# Shaping a minibinder for an Arm DNA-binding domain-containing protein

Target sequence: MYLLVNPNGSKYFRLKYRFGGKEKVLALGVYPETSLKQARDKRDAARKQLADGIDPSITRKIEKAGSIENSFKAIAEDFLLTKQNEWSASHHRHMKECFERDVYPWIGNRPLKELSAVEVLTTLRRITARGAIETAARTKQFIGQAILGTVSPQDAQKGT

Starting binder: SSLTLKEIIDEFLKVIKEMKEEDKNGEIKEIEKKVEEILKELEEDPDPSNPEIFNRLMQLVIALIALSSDPDKLDKLSEIAKKLKKNREANQ

Computed backbone of the complex, before any changes:
């Protein structure tokens, strides 16, 4: 298990392993939001899957397919689509570009269940630091609305 | 430990009530309702070992952080998020 530092400053725990005679790599989480203990627990789960003859990357693809449906980007794209009839085409394009530039590189691939307050606060500070106060405020509001729309009543969580 | 989580929820509700004057779209009222529903669920089943309760609470805190522009509220919400994380780790 090792820590990968990306050019944007984000840091990931990674597991290098072999399956079917090929070397593969499994992502275990984002530092520091994923603790060393949590990363080790995921490593141990992946090693158990390997011992059972199961490729952890296949299990991750199945979980990621469900997590892609519930990733911040997937949720934000659905939210932006709901705004298609409320906004002008130019405004919709502008907001989509703002999310692609300022939001998705940092939190877009995060499953919503793994999204932390620190990750969101850091992202919001980056948006604010750009100096376009009205655009920053609106982007922040849409992040909040997108997240709120996914927190369903307990009886409707699966299909509201 | 269920009392500790209830104390965190009570603090969260207090911050939400302080923010209701800023609620232009009913979003803060909706968050309050969802937090109150979680509190009722805990009263009916006081075992807070279910990770879905922590995920729902954290997502509501994060939504409110994104909706707030008041530094004092952001500090209070950030502290609630830290307390939730610490409470979850204590219950692992």
């Amino acid at each position: 298990m090792y820590l990968l530092v990306n050019p944007n400053g984000s840091k990931y725990f990674r597991l290098k392993y072999r399956f079917g005679g090929k070397e593969k790599v499994l992502a275990l989480g984002v530092y520091p939001e994923t603790s060393l203990k949590q990363a080790r627990d995921k490593r141990d789960a992946a090693r158990k899957q390997l011992a059972d003859g199961i490729d952890p990357s296949i299990t991750r693809k199945i979980e990621k397919a469900g997590s892609i449906e519930n990733s911040f980007k997937a949720i934000a794209e659905d939210f932006l689509l709901t705004k298609q009839n409320e906004w002008s085409a130019s405004h919709h394009r502008h907001m989509k570009e703002c999310f692609e530039r300022d939001v998705y590189p940092w939190i877009g691939n995060r499953p919503l269940k793994e999204l932390s307050a620190v990750e969101v606060l850091t992202t919001l500070r980056r948006i604010t630091a750009r100096g376009a106060i009205e655009t920053a405020a609106r982007t922040k509001q849409f992040i909040g609305q997108a997240i709120l729309g996914t927190v369903s009543p307990q009886d409707a969580q699966k299909g509201t | 430990s269920s009392l500790t989580l209830k104390e965190i929820i009570d603090e969260f509700l207090k911050v939400i009530k302080e923010m209701k004057e800023e609620d232009k779209n009913g979003e803060i009222k909706e968050i309050e309702k969802k937090v109150e529903e979680i509190l009722k669920e805990l009263e009916e089943d006081p075992d807070p070992s279910n990770p879905e309760i922590f995920n729902r609470l954290m997502q509501l805190v994060i939504a409110l952080i994104a909706l707030s522009s008041d530094p004092d509220k952001l500090d209070k919400l950030s502290e609630i998020a830290k307390k939730l994380k610490k409470n979850r780790e204590a219950n692992q």

Our target is an Arm DNA-binding domain-containing protein from Methylococcaceae, and our binder has 92 residues. The site is mostly helical: one stretch of the target runs from Leu112 to Arg125, and another from Lys140 into a loop at Val151 to Pro153. Binder helix 3 lies across both, while helix 2 adds contacts near the target's Leu148.

Every structure here is computed, and every effect comes from a prediction model's score for the interface, not from measurement. Each round alters the best design so far, which we call the baseline.

## Round 1: I31T + S78L

Together, these changes are predicted to bind better, and both are carried forward. On binder helix 4, Ser78 only grazes the target's Leu121, whereas leucine settles against it. On helix 2, Thr31 gives up most of isoleucine's contact with target Leu148. The new leucine pairing is a plausible source of the gain, but neither change is tested alone.

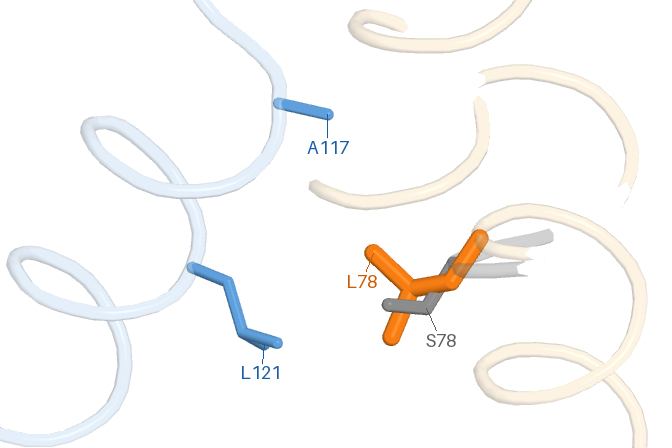
S78L beside target Ala117 and Leu121, with the old side chain gray, the new one orange and target residues blue. Each close-up shows one of several predicted models, with close polar atoms joined by dashes; the text goes by what most predictions agree on, which may be fewer bonds.

## Round 2: I62M + A81L

The calculation strongly disfavors this pair, so the baseline stands. Binder Ile62, on helix 3, normally rests against the target's Ser116, Ala117 and Val120, with binder Ala81 just within reach of Ala117. The variant cannot be placed reliably. Two longer side chains may crowd this patch, though either could be responsible.

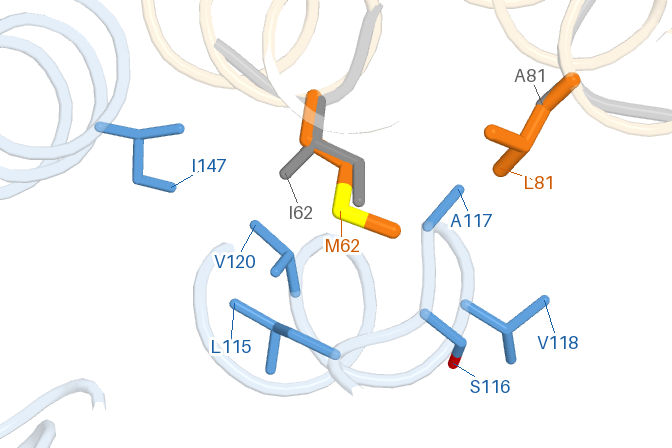
I62M + A81L laid onto the earlier pose, near target Ser116, Ala117 and Val120.

## Round 3: K34M

By the score, K34M is inferior, and we keep lysine. From binder helix 2, Lys34 donates hydrogen bonds to the target backbone at Leu148 and Val151. Methionine touches both residues and Ser152, but its side chain has no donor. Nonpolar contact seems a poor substitute for those bonds.

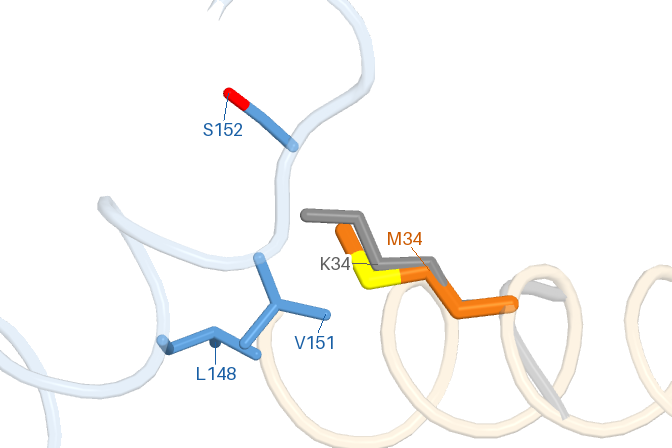
K34M with target Leu148, Val151 and Ser152, the old binder laid onto the new pose.

## Round 4: N55R + Q59M

This variant is predicted to bind about as well as the baseline and is set aside. Both positions are on binder helix 3. Arg55, like asparagine, only brushes the target. Met59 keeps glutamine's contact with target Leu112 and adds Ile147, yet the pair brings no net benefit.

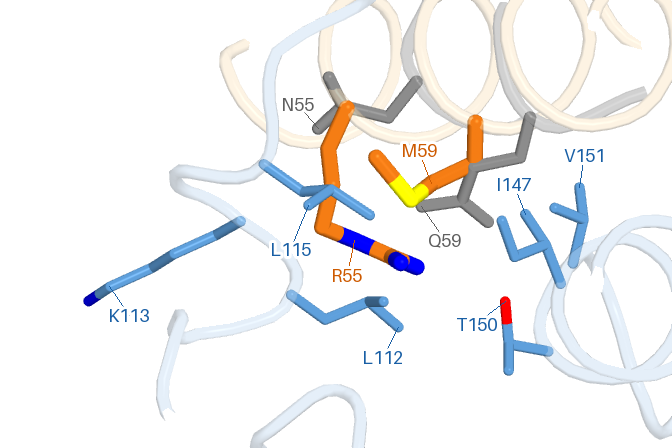
N55R + Q59M near target Leu112, Lys113, Ile147 and Thr150.

## Round 5: E52A + A63L

These changes are computed to be highly unfavorable, and both are dropped. Binder Glu52 hardly reaches the target, but Ala63, in the middle of helix 3, nestles against target Gly144, Ile147 and Leu148. The variant has no dependable bound arrangement. Leucine probably lacks room here, although the pairing leaves that uncertain.

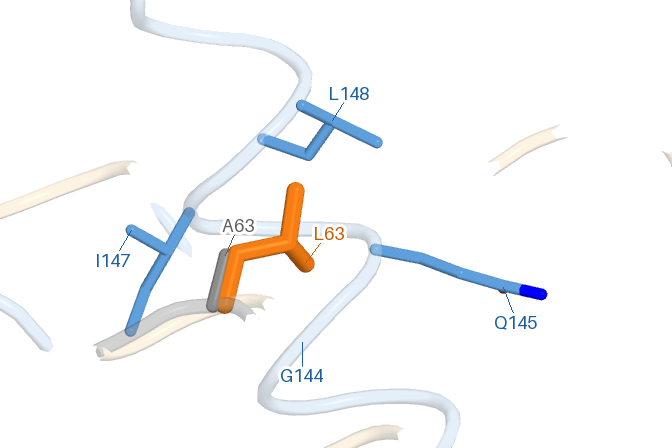
A63L laid onto the earlier pose, among target Gly144, Ile147 and Leu148.

## Round 6: L78Y

Tyrosine at binder position 78 is predicted to bind far worse, so leucine stays. The ring retains leucine's contact with target Leu121 and spreads to Ala117 and Val118, but the binder shifts its pose. Accommodating the ring may disturb the fit elsewhere: touching more residues need not help.

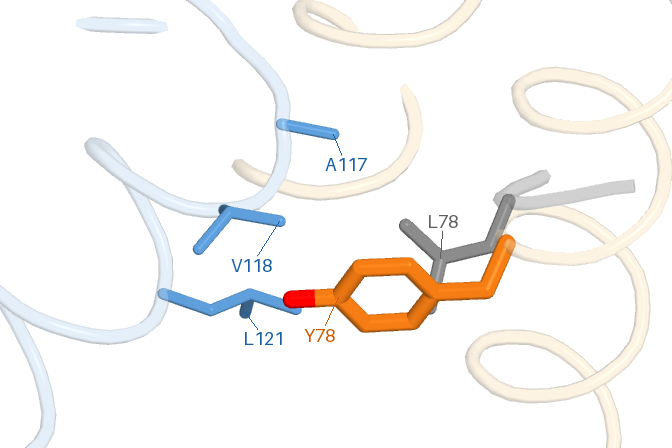
L78Y beside target Ala117, Val118 and Leu121.

## Round 7: L67F

The calculation favors L67F, which joins the baseline. On binder helix 3, leucine meets the target's Gln141 and Gly144; phenylalanine also covers Gln145 and Leu148. Glycine has no side chain, so it likely leaves a shallow space that suits a flat ring. Nearby, binder Glu27 gains a hydrogen bond to target Gln141.

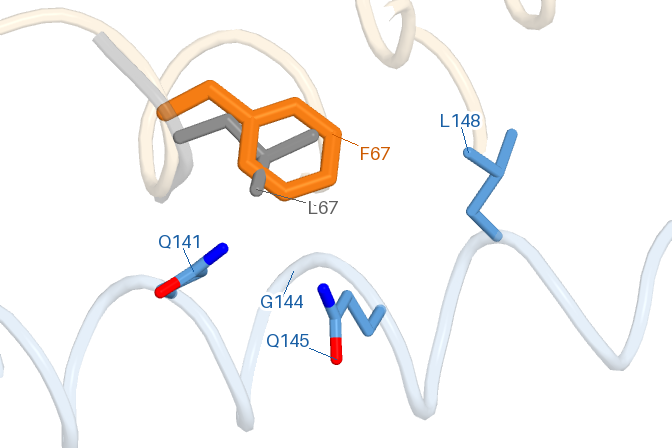
L67F against target Gln141, Gly144, Gln145 and Leu148.

## Round 8: E41F + M58V

The score finds this pair essentially level with the baseline, and neither change is kept. On binder helix 2, Phe41 turns a glancing contact with target Pro153 into a fuller one, while position 58 on helix 3 still only skims target Leu115. Binder Gln59 and Ala63 lose touch with target Ile147, perhaps offsetting any gain at the rim.

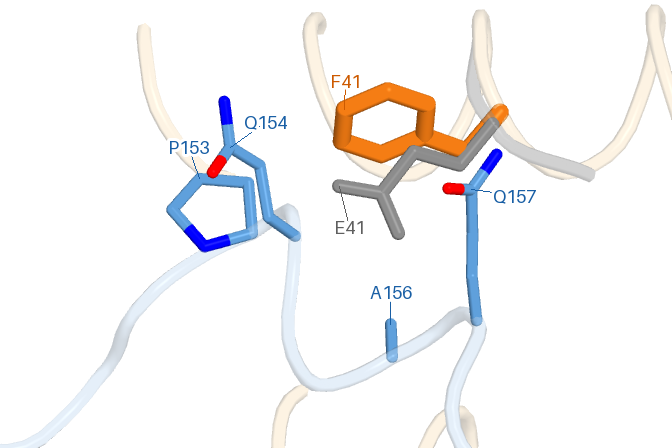
E41F near target Pro153 and Gln154.

## Round 9: Q59L + P71E

This combination is superior by the score and becomes the baseline. Binder Leu59 keeps the target's Leu112 and Ile147 and adds Val151, placing a nonpolar side chain among three nonpolar partners. On helix 4, Pro71 has no consistent partner, whereas glutamate forms a salt bridge with target Arg125. Both make chemical sense, and we cannot divide the credit.

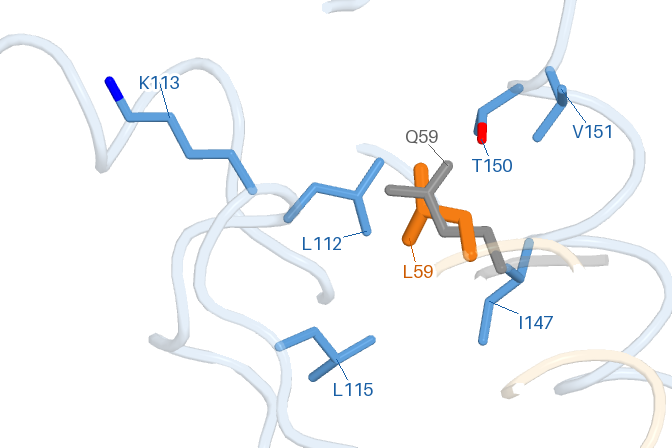
Q59L among target Leu112, Ile147 and Val151.

## Round 10: A63E

A63E is strongly disfavored by the calculation, and alanine remains. The binder's snug fit against target Gly144, Ile147 and Leu148 gives way to an uncertain placement. Glutamate would bring both bulk and charge into a nonpolar spot. Taken with round 5, this suggests that position 63 needs to stay small.

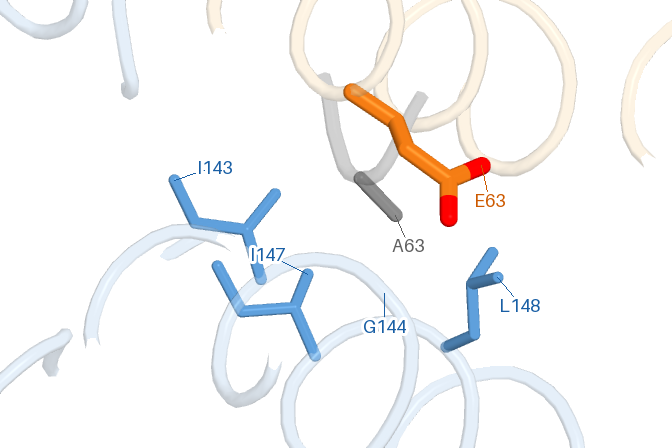
A63E near target Ile143, Gly144, Ile147 and Leu148.

## Round 11: E27D + E41W

These two helix 2 changes are computed to be roughly neutral, leaving the baseline as it is. Binder Glu27 hydrogen-bonds to target Gln141 and Gln145, while the shorter aspartate holds only Gln145. Trp41 leans on target Gln154, where glutamate merely grazed Pro153. Again, a variant with an aromatic residue at this edge shows no net gain.

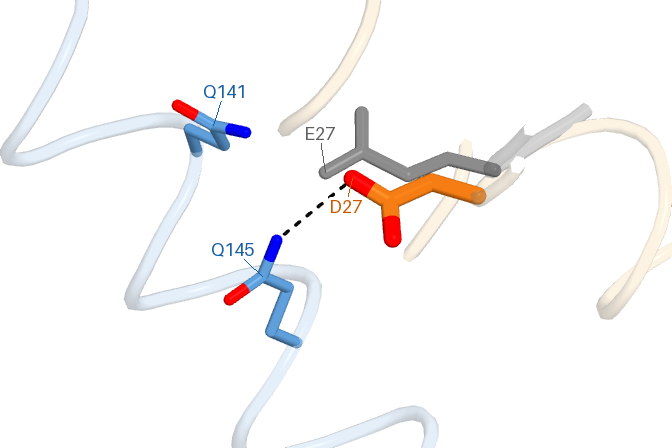
E27D beside target Gln141 and Gln145.

## Round 12: L78W

With tryptophan at position 78, the binder is predicted to bind worse, and we retain leucine. Leu78 now contacts target Ala117 and Leu121; tryptophan trades Leu121 for Val118, and binder Ile65 loses target Ala117. Both rings tried here seem to fit less well than leucine, though size alone cannot explain why tyrosine cost so much.

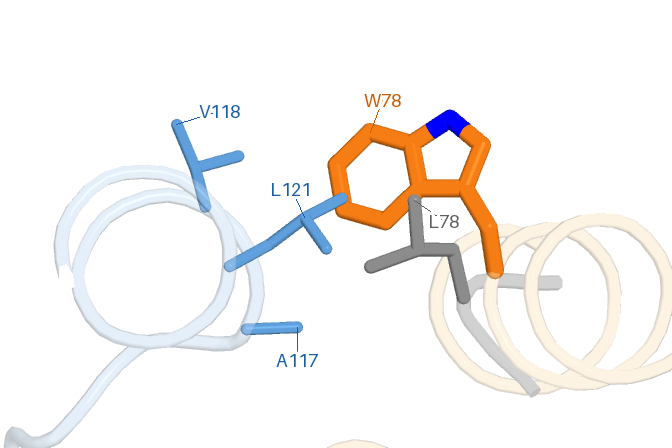
L78W near target Ala117, Val118 and Leu121.

## Round 13: L59V

L59V is computed to be unfavorable and is discarded. Valine touches the same target residues as leucine: Leu112, Ile147 and Val151. The losses lie nearby, where binder Asn55 leaves target Lys113, and binder Arg56 loses both target Pro153 and a hydrogen bond to the Ser152 backbone. The shorter, differently branched side chain may subtly reseat helix 3.

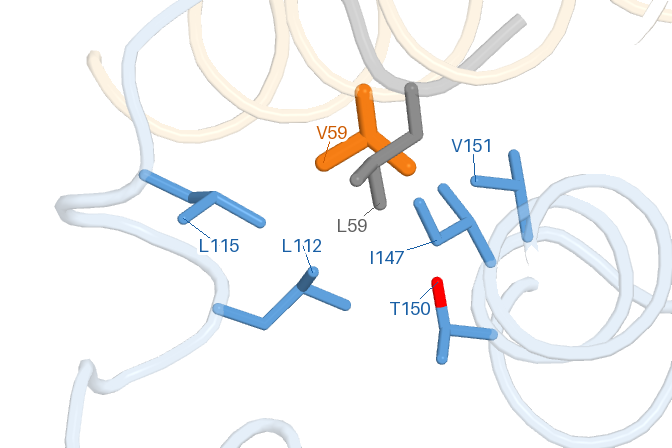
L59V among target Leu112, Ile147 and Val151.

## Round 14: L59I

Isoleucine at binder position 59 is inferior by the score, so leucine stays. It keeps leucine's three partners and adds target Ile68, yet binder Asn55 and Arg56 lose the same contacts as with valine. Since isoleucine matches leucine in size, the likelier problem is branching next to the backbone, which it shares with valine.

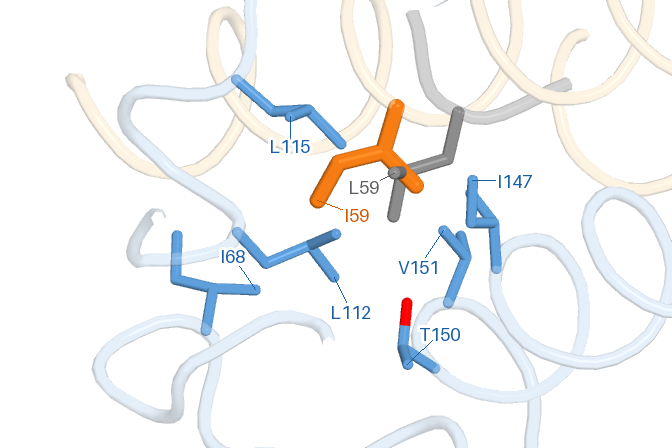
L59I among target Ile68, Leu112, Ile147 and Val151.

## Round 15: F67S

The calculation disfavors F67S, and phenylalanine is retained. Serine makes no lasting contact where the ring covered target Gln141, Gly144, Gln145 and Leu148, and binder Glu27 loses its bond to Gln141. This mirrors round 7, supporting the idea that this surface rewards broad coverage.

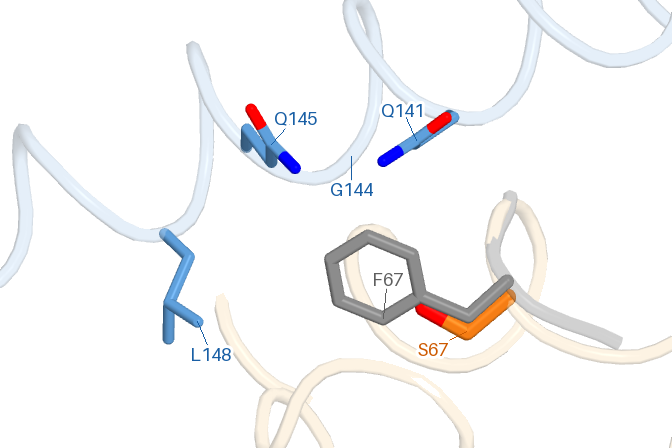
F67S near target Gln141, Gly144, Gln145 and Leu148.

## The resulting design

The best design is the baseline from round 9, carrying I31T + Q59L + L67F + P71E + S78L. It is predicted to bind far better than the start, and its interface is modelled with confidence.

Final binder: SSLTLKEIIDEFLKVIKEMKEEDKNGEIKETEKKVEEILKELEEDPDPSNPEIFNRLMLLVIALIAFSSDEDKLDKLLEIAKKLKKNREANQ

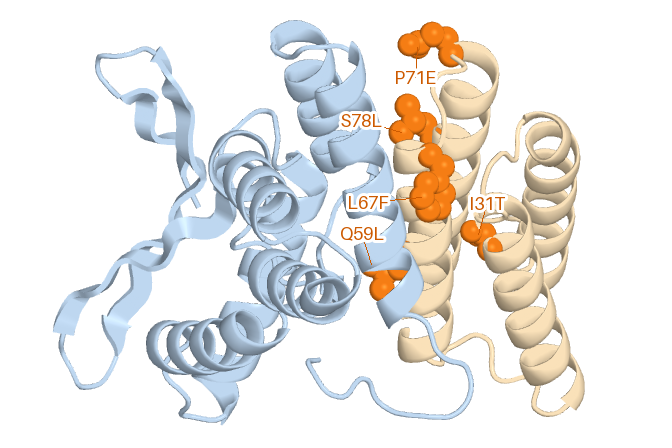
The final complex, with the target pale blue, the binder pale orange and side chains that differ from the start as orange spheres.

## What this target wants

The predictions favor a closely fitted, nonpolar face on binder helix 3. That means leucine at 59 among target Leu112, Ile147 and Val151, a small alanine at 63, and phenylalanine at 67 over target Gly144. Binder Ile62 against target Val120, and Leu78 of helix 4 against target Ala117 and Leu121, extend that face.

Around it, the favored design places polar partners: binder Lys34 and Arg56 bond to the target backbone at Val151 and Ser152, Glu27 meets the target's Gln141 and Gln145, and Glu71 pairs with its Arg125. Of these, only Lys34 is tested alone.

In the binder, the predictions argue against bulk or charge at 63, lengthening 62 and 81 together, tyrosine or tryptophan at 78, valine or isoleucine at 59, serine at 67 and methionine at 34. Variants with rings at 41 show no computed advantage. On this target, the shape of a side chain appears to matter more than how many residues it touches.